An isoleucine in a loop near the N terminus sits at the centre of the site considered here, on an RsaL-like HTH domain-containing protein from Betaproteobacteria. The binder is a nanobody. All structures and effects below are computed by a model, and none is measured in a laboratory.

Target sequence: MKLKIYTGAEVRELRRKLHLNQSEFWAPFQTTQSGGSRYESGREIPDPVQVLLNIAFGTDAKAAAIFDELRAFGNPKNKAKAAQGEAK

Starting nanobody: EVQLVESGGGVVQPGGSLRLSCAASGFTFSDNDMYWYRQAAGIERELIASIKSNGKTNYADSVKGRFTISRDNSENTMYLQMNSLRAEDTGLYYCVKREGDGKRSIVLNRVWGQGTLVTVSS

Predicted structure:
């Protein structure tokens, strides 16, 4: 599973396809309208928000893999559920 | 290991053109999304262009229509064609990839090149 770095332009396009204004779109990411506007224009999106964007707009498999890895980190008994088939 | 080496920076007049290159090694280039960042003095760095492994591109508003990112997977090289250059384009330009060799799949780190300086002055 590979996390992607979303650009501001990509996120603006995703928002427009959902027919959402910036306040509506950015609220689930705990981001104000003004902060979201800056990201869409080119300000670097912080890595925690990047992870959330990968969950929100990635495939179901990617979203599950991110969730499972974090659960395994916080609770070792869930380690077998993580979609981490990393070689070596 | 992973290396990103930028070249092609220089001094140009407004309205001029430059082509930047990023020679990549130490990873499977064709499987990786690639990015150009820039940083002007006194300003936070800006993600200005991206090109996915499948060739899809995106641009910041500040460069859209003037800059073109491209890649040549046979040469492990990414390019940035910069046209209609302006004084505000002056800065250090970095080639970037997402670090993710598969050992820590959710850790979103970046590998940065050394940067190449672009100066647009009359």
């Amino acid at each position: 599973m590979k996390l992607k770095i979303y650009t501001g332009a990509e996120v603006r396009e995703l928002r427009r396809k959902l027919h959402l204004n910036q306040s509506e779109f950015w609220a689930p990411f705990q981001t104000t309208q003004s902060g979201g506007s800056r990201y869409e224009s080119g300000r670097e999106i912080p890595d925690p928000v990047q992870v959330l964007l990968n969950i929100a707009f990635g495939t179901d498999a990617k979203a599950a893999a991110i969730f499972d890895e974090l659960r395994a980190f916080g609770n070792p008994k869930n380690k077998a559920k993580a979609a981490q088939g990393e070689a070596k | 290991e992973v290396q990103l080496v930028e070249s092609g920076g220089g001094v140009v007049q407004p309205g001029g053109s430059l082509r930047l290159s990023c020679a990549a090694s130490g990873f499977t280039f064709s499987d990786n999304d690639m990015y150009w960042y820039r940083q002007a003095a006194g300003i936070e760095r800006e993600l200005i262009a991206s090109i996915k492994s499948n060739g899809k591109t995106n641009y910041a508003d500040s460069v859209k229509g003037r800059f073109t990112i491209s890649r040549d997977n046979s040469e492990n090289t990414m390019y940035l064609q910069m046209n209609s250059l302006r004084a505000e384009d002056t800065g250090l330009y970095y080639c970037v990839k997402r670090e993710g060799d598969g050992k820590r799949s959710i850790v979103l780190n970046r590998v940065w090149g050394q940067g190449t300086l672009v100066t647009v002055s009359s």

Numbering runs sequentially along each chain and follows no antibody scheme. In the starting design, that isoleucine, target Ile5, is surrounded by binder Tyr35 from CDR1 and Leu108 and Arg110 from CDR3. CDR2 lies beside target Thr7 and Glu10, while binder Ile106 reaches the helix bearing target Ile66, Glu69 and Leu70. The framework adds salt bridges to target Arg12, Arg43 and Glu44. Each step mutates the running best nanobody and is compared with it.

Step 1 combines Y35P in CDR1 with S105D in CDR3, and the predicted effect is negative. Beforehand, Tyr35 rests on target Ile5 and Ser105 hydrogen-bonds to target Glu69; afterwards, the model cannot place the binder reliably. Proline may distort the backbone and aspartate may repel Glu69, but the two effects cannot be separated.

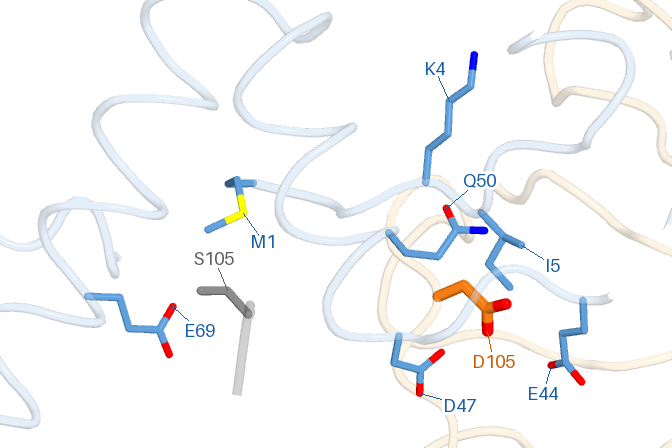
S105D, with the variant laid onto the earlier pose, showing the old side chain in gray, the new one in orange and target residues, including Met1 and Glu69, in blue. Dashes in these pictures mark polar contacts in a single prediction; the text follows the consensus of the predictions, so the two can differ.

Step 2, K52R in CDR2, is predicted to improve binding and is carried forward. Lys52 forms a salt bridge with target Glu10 while lying near the like charge of target Lys4. Arginine does both, but also packs against Lys4 and hydrogen-bonds to the backbone of target Ile5. Its broad guanidinium group can serve several partners at once, which probably outweighs the loss of packing between binder Asn58 and target Thr7.

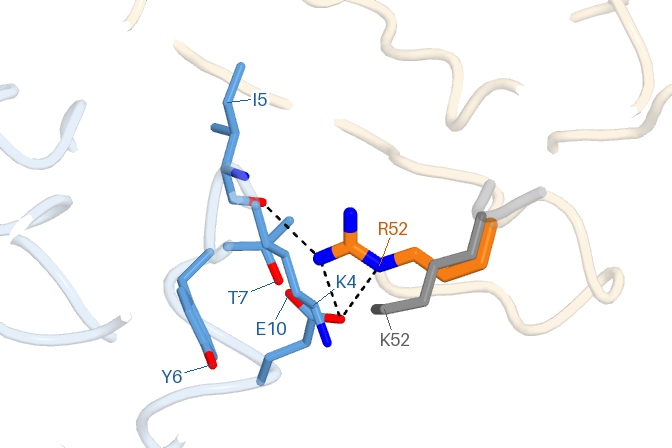
K52R beside target Lys4, Ile5 and Glu10.

Step 3 introduces F29L in CDR1, and predicted binding is greatly improved, making this the running best. Neither side chain has a steady contact with the target. Elsewhere, binder Arg45 gains a backbone hydrogen bond with target Glu44, binder Asn58 returns to target Thr7, and binder Arg104 meets target Glu86. Meanwhile, binder Ser105 leaves target Met1 and Glu69, and binder Arg110 loses its salt bridge to target Glu44. The benefit is presumably indirect, perhaps arising from how the loops settle.

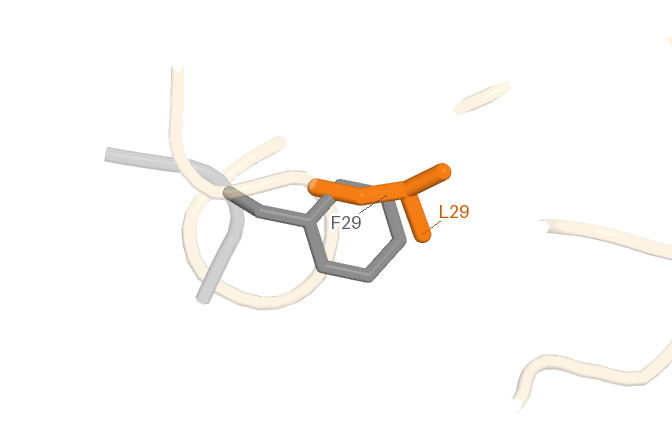
F29L, with no target residue close enough to be drawn.

In step 4, Y35Q is predicted to impair binding severely. In the running best, Tyr35 both packs against target Ile5 and hydrogen-bonds to its backbone, whereas glutamine only grazes it. A flexible amide seems a poor substitute for a ring that covers a nonpolar side chain while holding a hydroxyl in place. The hydrogen bond from binder Asn58 to target Glu10 also disappears, and tyrosine stays.

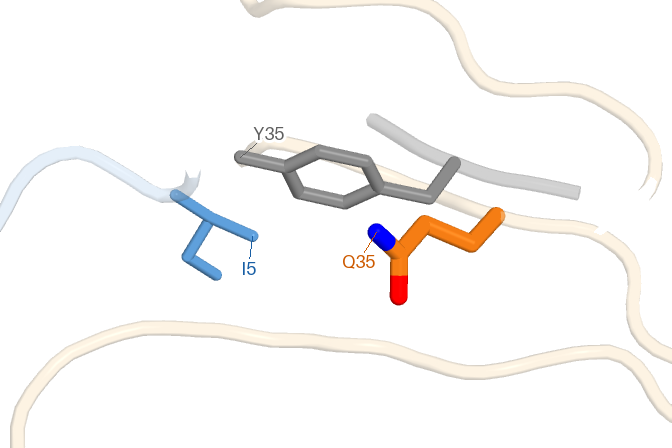
Y35Q next to target Ile5.

With Y35R and L108I together in step 5, the nanobody is far less likely to bind, by the model. The original residues hold target Ile5 through Tyr35 and target Leu3, Asp47 and Gln50 through Leu108. The variant has no dependable bound arrangement. A charge beside Ile5 or altered branching at binder position 108 could each contribute, and neither is kept.

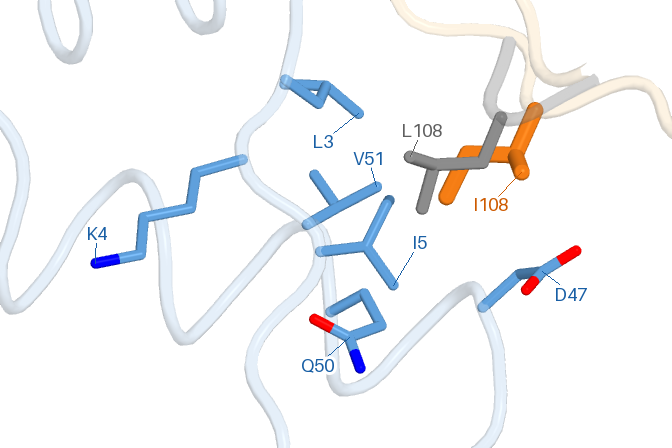
L108I among target Leu3, Ile5, Asp47 and Gln50.

Step 6 pairs D101W with L108Y, both in CDR3, and has a strongly negative predicted effect. Asp101 only brushes target Lys2, while Leu108 sits against target Leu3, Asp47 and Gln50. With both replaced, the binder's position becomes uncertain. Two bulky aromatic groups may be more than this loop can accommodate, although the pair does not reveal either one's share.

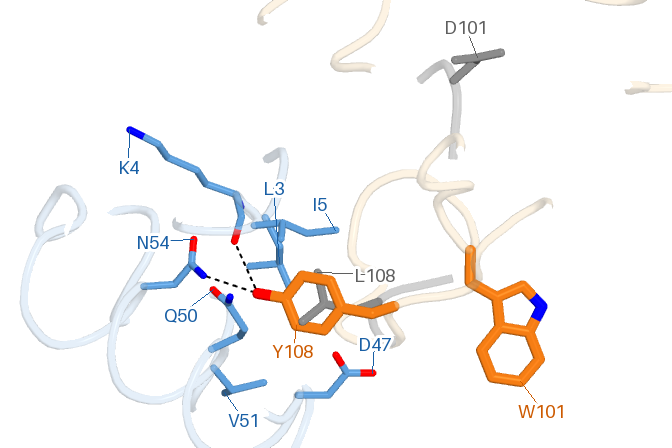
L108Y and D101W, with target residues including Leu3, Asp47, Gln50 and Asn54.

Y35W alone, in step 7, is predicted to be very harmful. Tyrosine's packing and backbone hydrogen bond at target Ile5 give way to a complex that the model cannot settle. Aromatic character is apparently not enough here, since tryptophan is wider and lacks the hydroxyl at the tip of the ring.

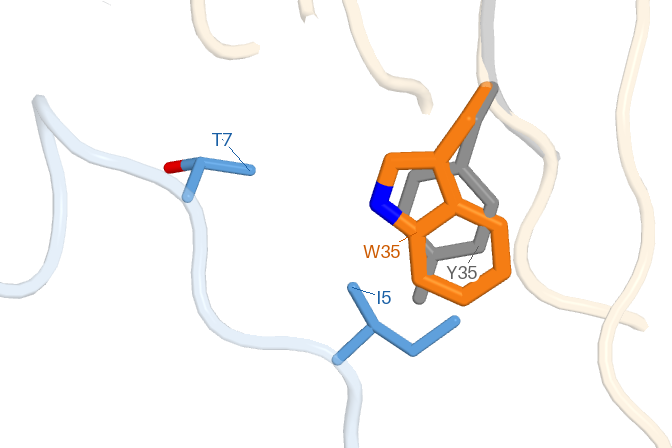
Y35W laid onto the earlier pose, near target Ile5 and Thr7.

Step 8 makes G100D and R104K in CDR3; the predicted effect is positive, and both join the running best. Gly100 lightly touches target Lys2, whereas aspartate has no steady partner. Arg104 packs and forms a salt bridge with target Glu86, whereas lysine merely skims target Met1 and Glu69. Binder Asn58 also loses its contacts with target Thr7 and Glu10. These losses do not explain the gain, and neither mutation can be credited alone.

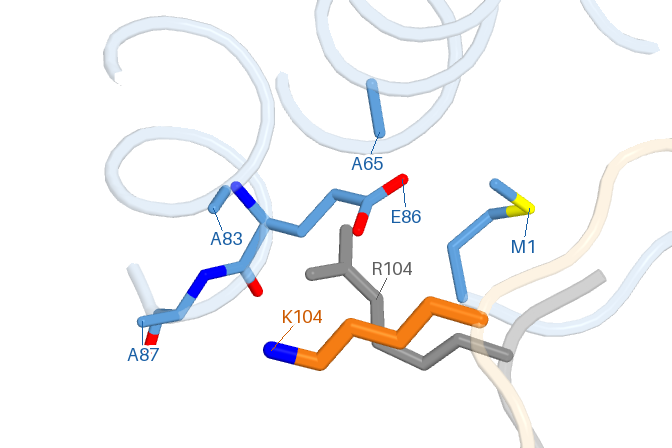
R104K, with target residues including Met1, Ala83 and Glu86.

After N58D in CDR2, step 9, predicted binding is essentially unchanged, so asparagine is retained. Asn58 now rests on target Ala9. Aspartate keeps that contact and adds packing and a hydrogen bond with target Thr7, but it also brings a negative charge close to target Glu10. The attraction and repulsion may roughly cancel.

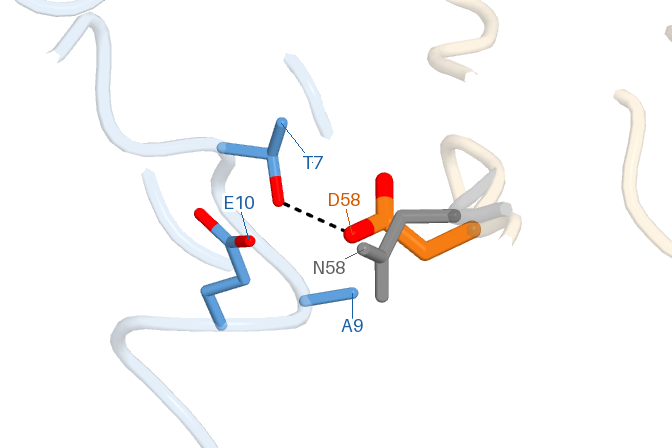
N58D beside target Thr7, Ala9 and Glu10.

Step 10 tries Y35T, and predicted binding is reduced. Threonine appears too short to reach target Ile5, and both the packing and the backbone hydrogen bond are lost. Binder Asn58 regains packing against target Thr7 and Glu10, but this evidently does not make up the difference.

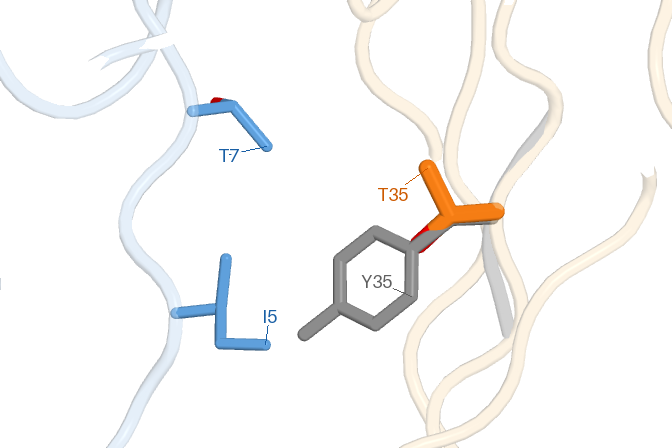
Y35T with target Ile5 and Thr7.

K104S in step 11 is predicted to be harmless, though it brings no clear benefit and is not adopted. Serine makes the same glancing contacts with target Met1 and Glu69 as lysine. This suggests that neither the length nor the charge of lysine matters much at this edge of the interface.

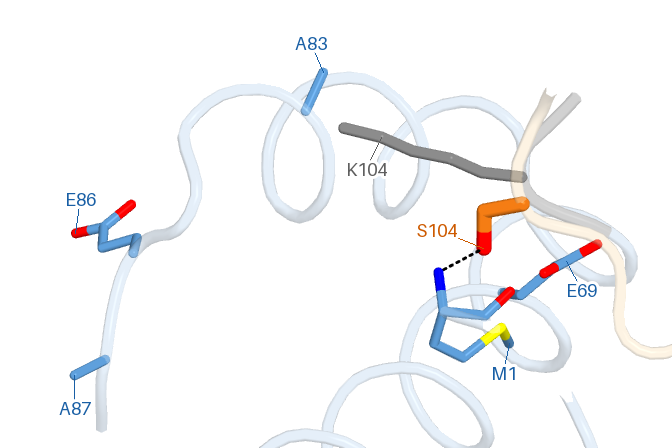
K104S, with target residues including Met1, Glu69 and Glu86.

Step 12 combines R52W and L108R, which together are predicted to impair binding greatly. Arg52 had linked target Lys4, Ile5 and Glu10, and Leu108 had covered target Leu3, Asp47 and Gln50; no trustworthy placement emerges for the variant. Tryptophan cannot form the salt bridge, and arginine would put a charge beside nonpolar Leu3, so either or both could be responsible.

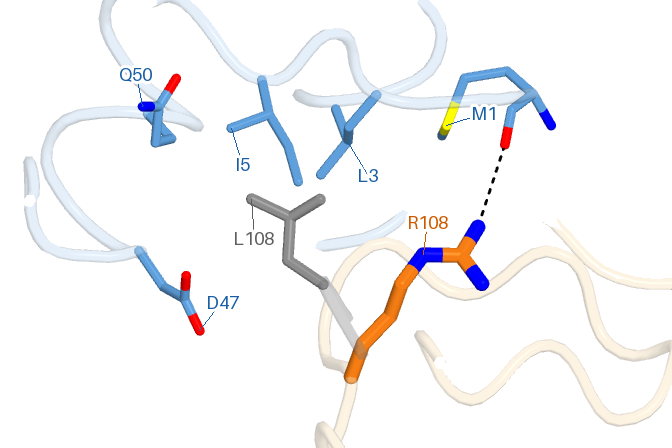
L108R near target Leu3, Ile5, Asp47 and Gln50.

Step 13 takes L108Y on its own, and the predicted effect is negative. Tyrosine retains leucine's contacts with target Leu3, Asp47 and Gln50 and extends to target Lys4, Ile5 and Val51. It also hydrogen-bonds to the Lys4 backbone and to target Asn54. The richer contacts do not account for the result, although fitting the larger ring may carry a cost in loop strain. Leucine remains in the running best.

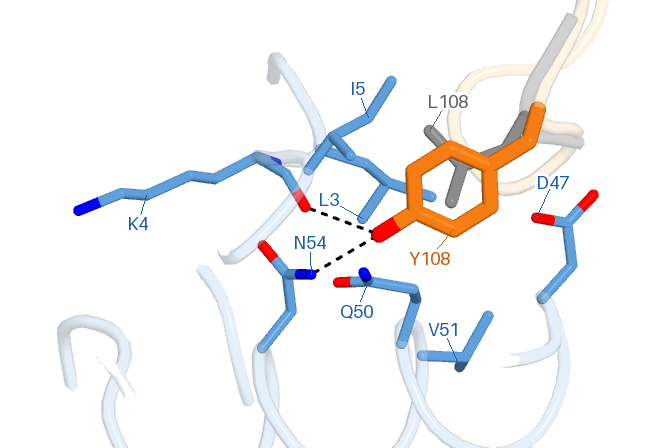
L108Y among target Leu3, Lys4, Ile5, Asp47, Gln50, Val51 and Asn54.

R110N in CDR3, step 14, leaves the nanobody much less likely to bind, by the model. Arg110 lies against target Ile5 and forms a salt bridge with target Asp47. The short, neutral asparagine hardly reaches Ile5 and loses the bridge, which suggests that this spot needs length and positive charge together. A hydrogen bond between binder Asp61 and target Ser41 is lost as well.

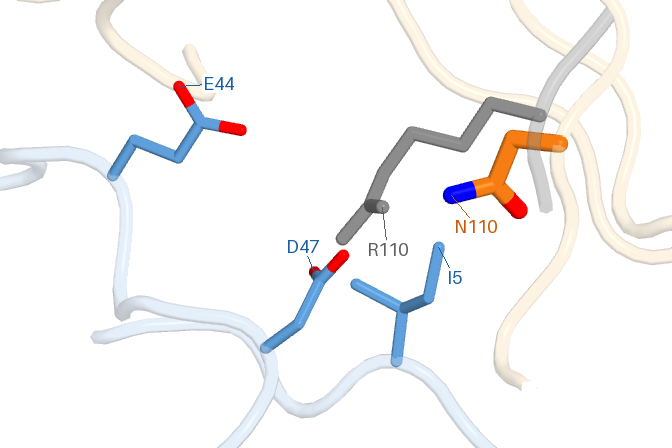
R110N with target Ile5, Glu44 and Asp47.

In step 15, I106V in CDR3 leaves predicted binding about the same, and isoleucine is kept. Valine meets the same target residues, Ile66, Glu69 and Leu70, and adds a hydrogen bond from its own backbone to Glu69. This partly nonpolar helix face seems to accept either branched side chain.

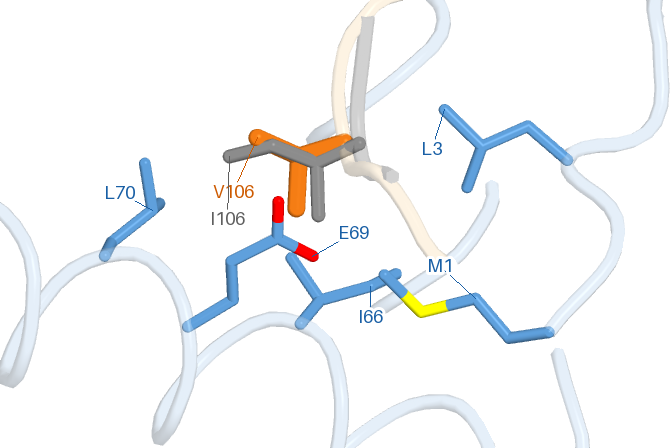
I106V against target Ile66, Glu69 and Leu70.

Step 16 makes R52Y, and predicted binding is sharply reduced. Tyrosine packs against target Glu10 and hydrogen-bonds to it, but gives up arginine's salt bridge, its packing against target Lys4 and its bond to the target Ile5 backbone. Binder Asp61 again loses a hydrogen bond to target Ser41. Removing the like charge near Lys4 appears to be small compensation.

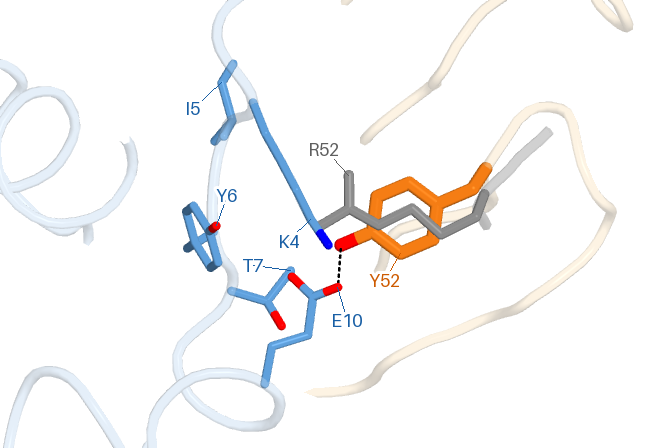
R52Y beside target Lys4, Ile5 and Glu10.

The predicted effect of Y35R alone, in step 17, is strongly negative. Where tyrosine covers target Ile5 and bonds to its backbone, arginine yields no reliable model of the complex. A flexible, charged side chain probably suits this nonpolar neighbour poorly. This mutation could therefore account for step 5, leaving the effect of L108I unknown.

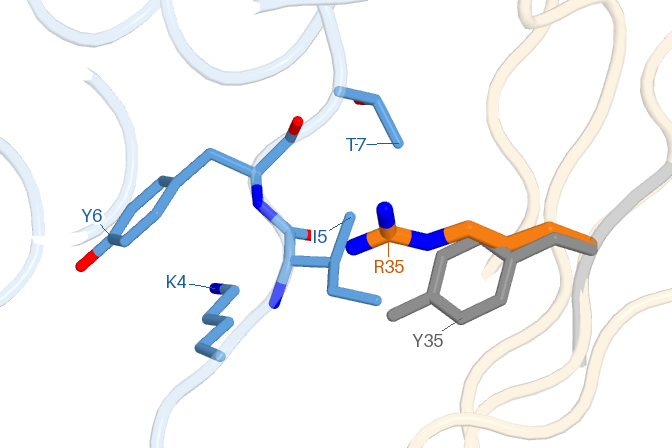
Y35R laid onto the earlier pose, with target Lys4, Ile5, Tyr6 and Thr7.

Step 18 joins Y35W to S50I in CDR2, a combination predicted to be very harmful. Tryptophan packs against target Ile5 but lacks tyrosine's hydrogen bond to the backbone. Isoleucine lies against target Thr7, which Ser50 only brushes. Given the similar outcome of Y35W alone, the added packing apparently fails to offset the loss of tyrosine.

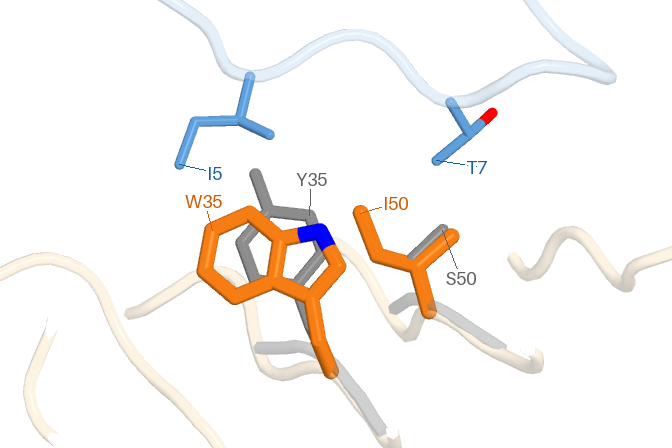
Y35W and S50I next to target Ile5 and Thr7.

Step 19, R110H, is predicted to impair binding severely. Histidine preserves the packing against target Ile5 but not the salt bridge to target Asp47, and binder Asp61 loses its hydrogen bonds to target Ser41. Histidine is mostly uncharged at neutral pH, so this result, like that of R110N, points to the charge pair as an important part of arginine's role.

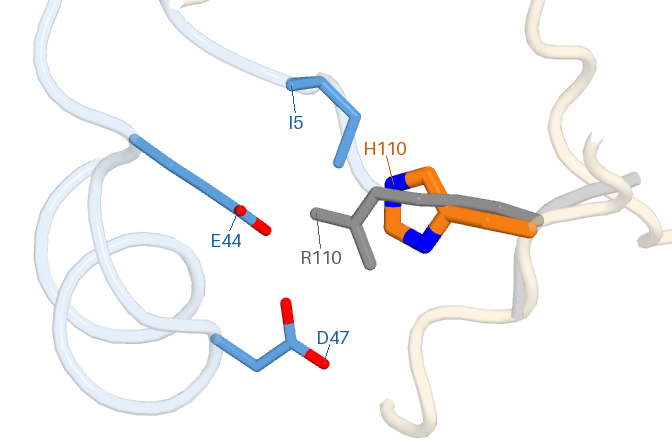
R110H with target Ile5, Glu44 and Asp47.

The best design overall is the one from step 8, carrying F29L, K52R, G100D and R104K. Its predicted binding is greatly improved over the start, and its interface is modelled with confidence.

Final nanobody: EVQLVESGGGVVQPGGSLRLSCAASGFTLSDNDMYWYRQAAGIERELIASIRSNGKTNYADSVKGRFTISRDNSENTMYLQMNSLRAEDTGLYYCVKREDDGKKSIVLNRVWGQGTLVTVSS

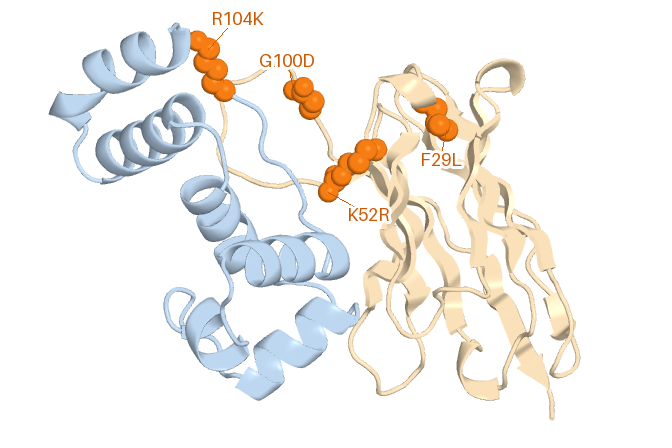
The whole final complex, with the target in pale blue, the binder in pale orange and the side chains that differ from the start as orange spheres.

The predictions favor a binder that grips both the side chain and the backbone of target Ile5 while pairing with the acidic residues on either side. Binder position 35 calls for tyrosine, which supplies packing and a hydrogen bond together; glutamine, threonine, arginine and tryptophan all reduce predicted binding. Position 52 is best as arginine, linking the Ile5 backbone to target Glu10, and position 110 as arginine, spanning Ile5 and target Asp47. Medium-sized aliphatic residues suit the neighbouring surfaces: leucine at binder position 108 against target Leu3, and isoleucine or valine at 106 against target Ile66 and Leu70.

Away from the contact surface, the model prefers leucine to phenylalanine at binder position 29 and favors Asp100 with Lys104 as a pair, while positions 58 and 104 tolerate some change. Binder framework residues Tyr37, Glu44 to Leu47 and Asp61 engage the target stretch from Ser41 to Glu44, although no mutation tests them. The changes to avoid, by these predictions, are replacing binder Tyr35, removing the positive charge at 52 or 110, and enlarging Leu108, even when the larger residue touches more of the target.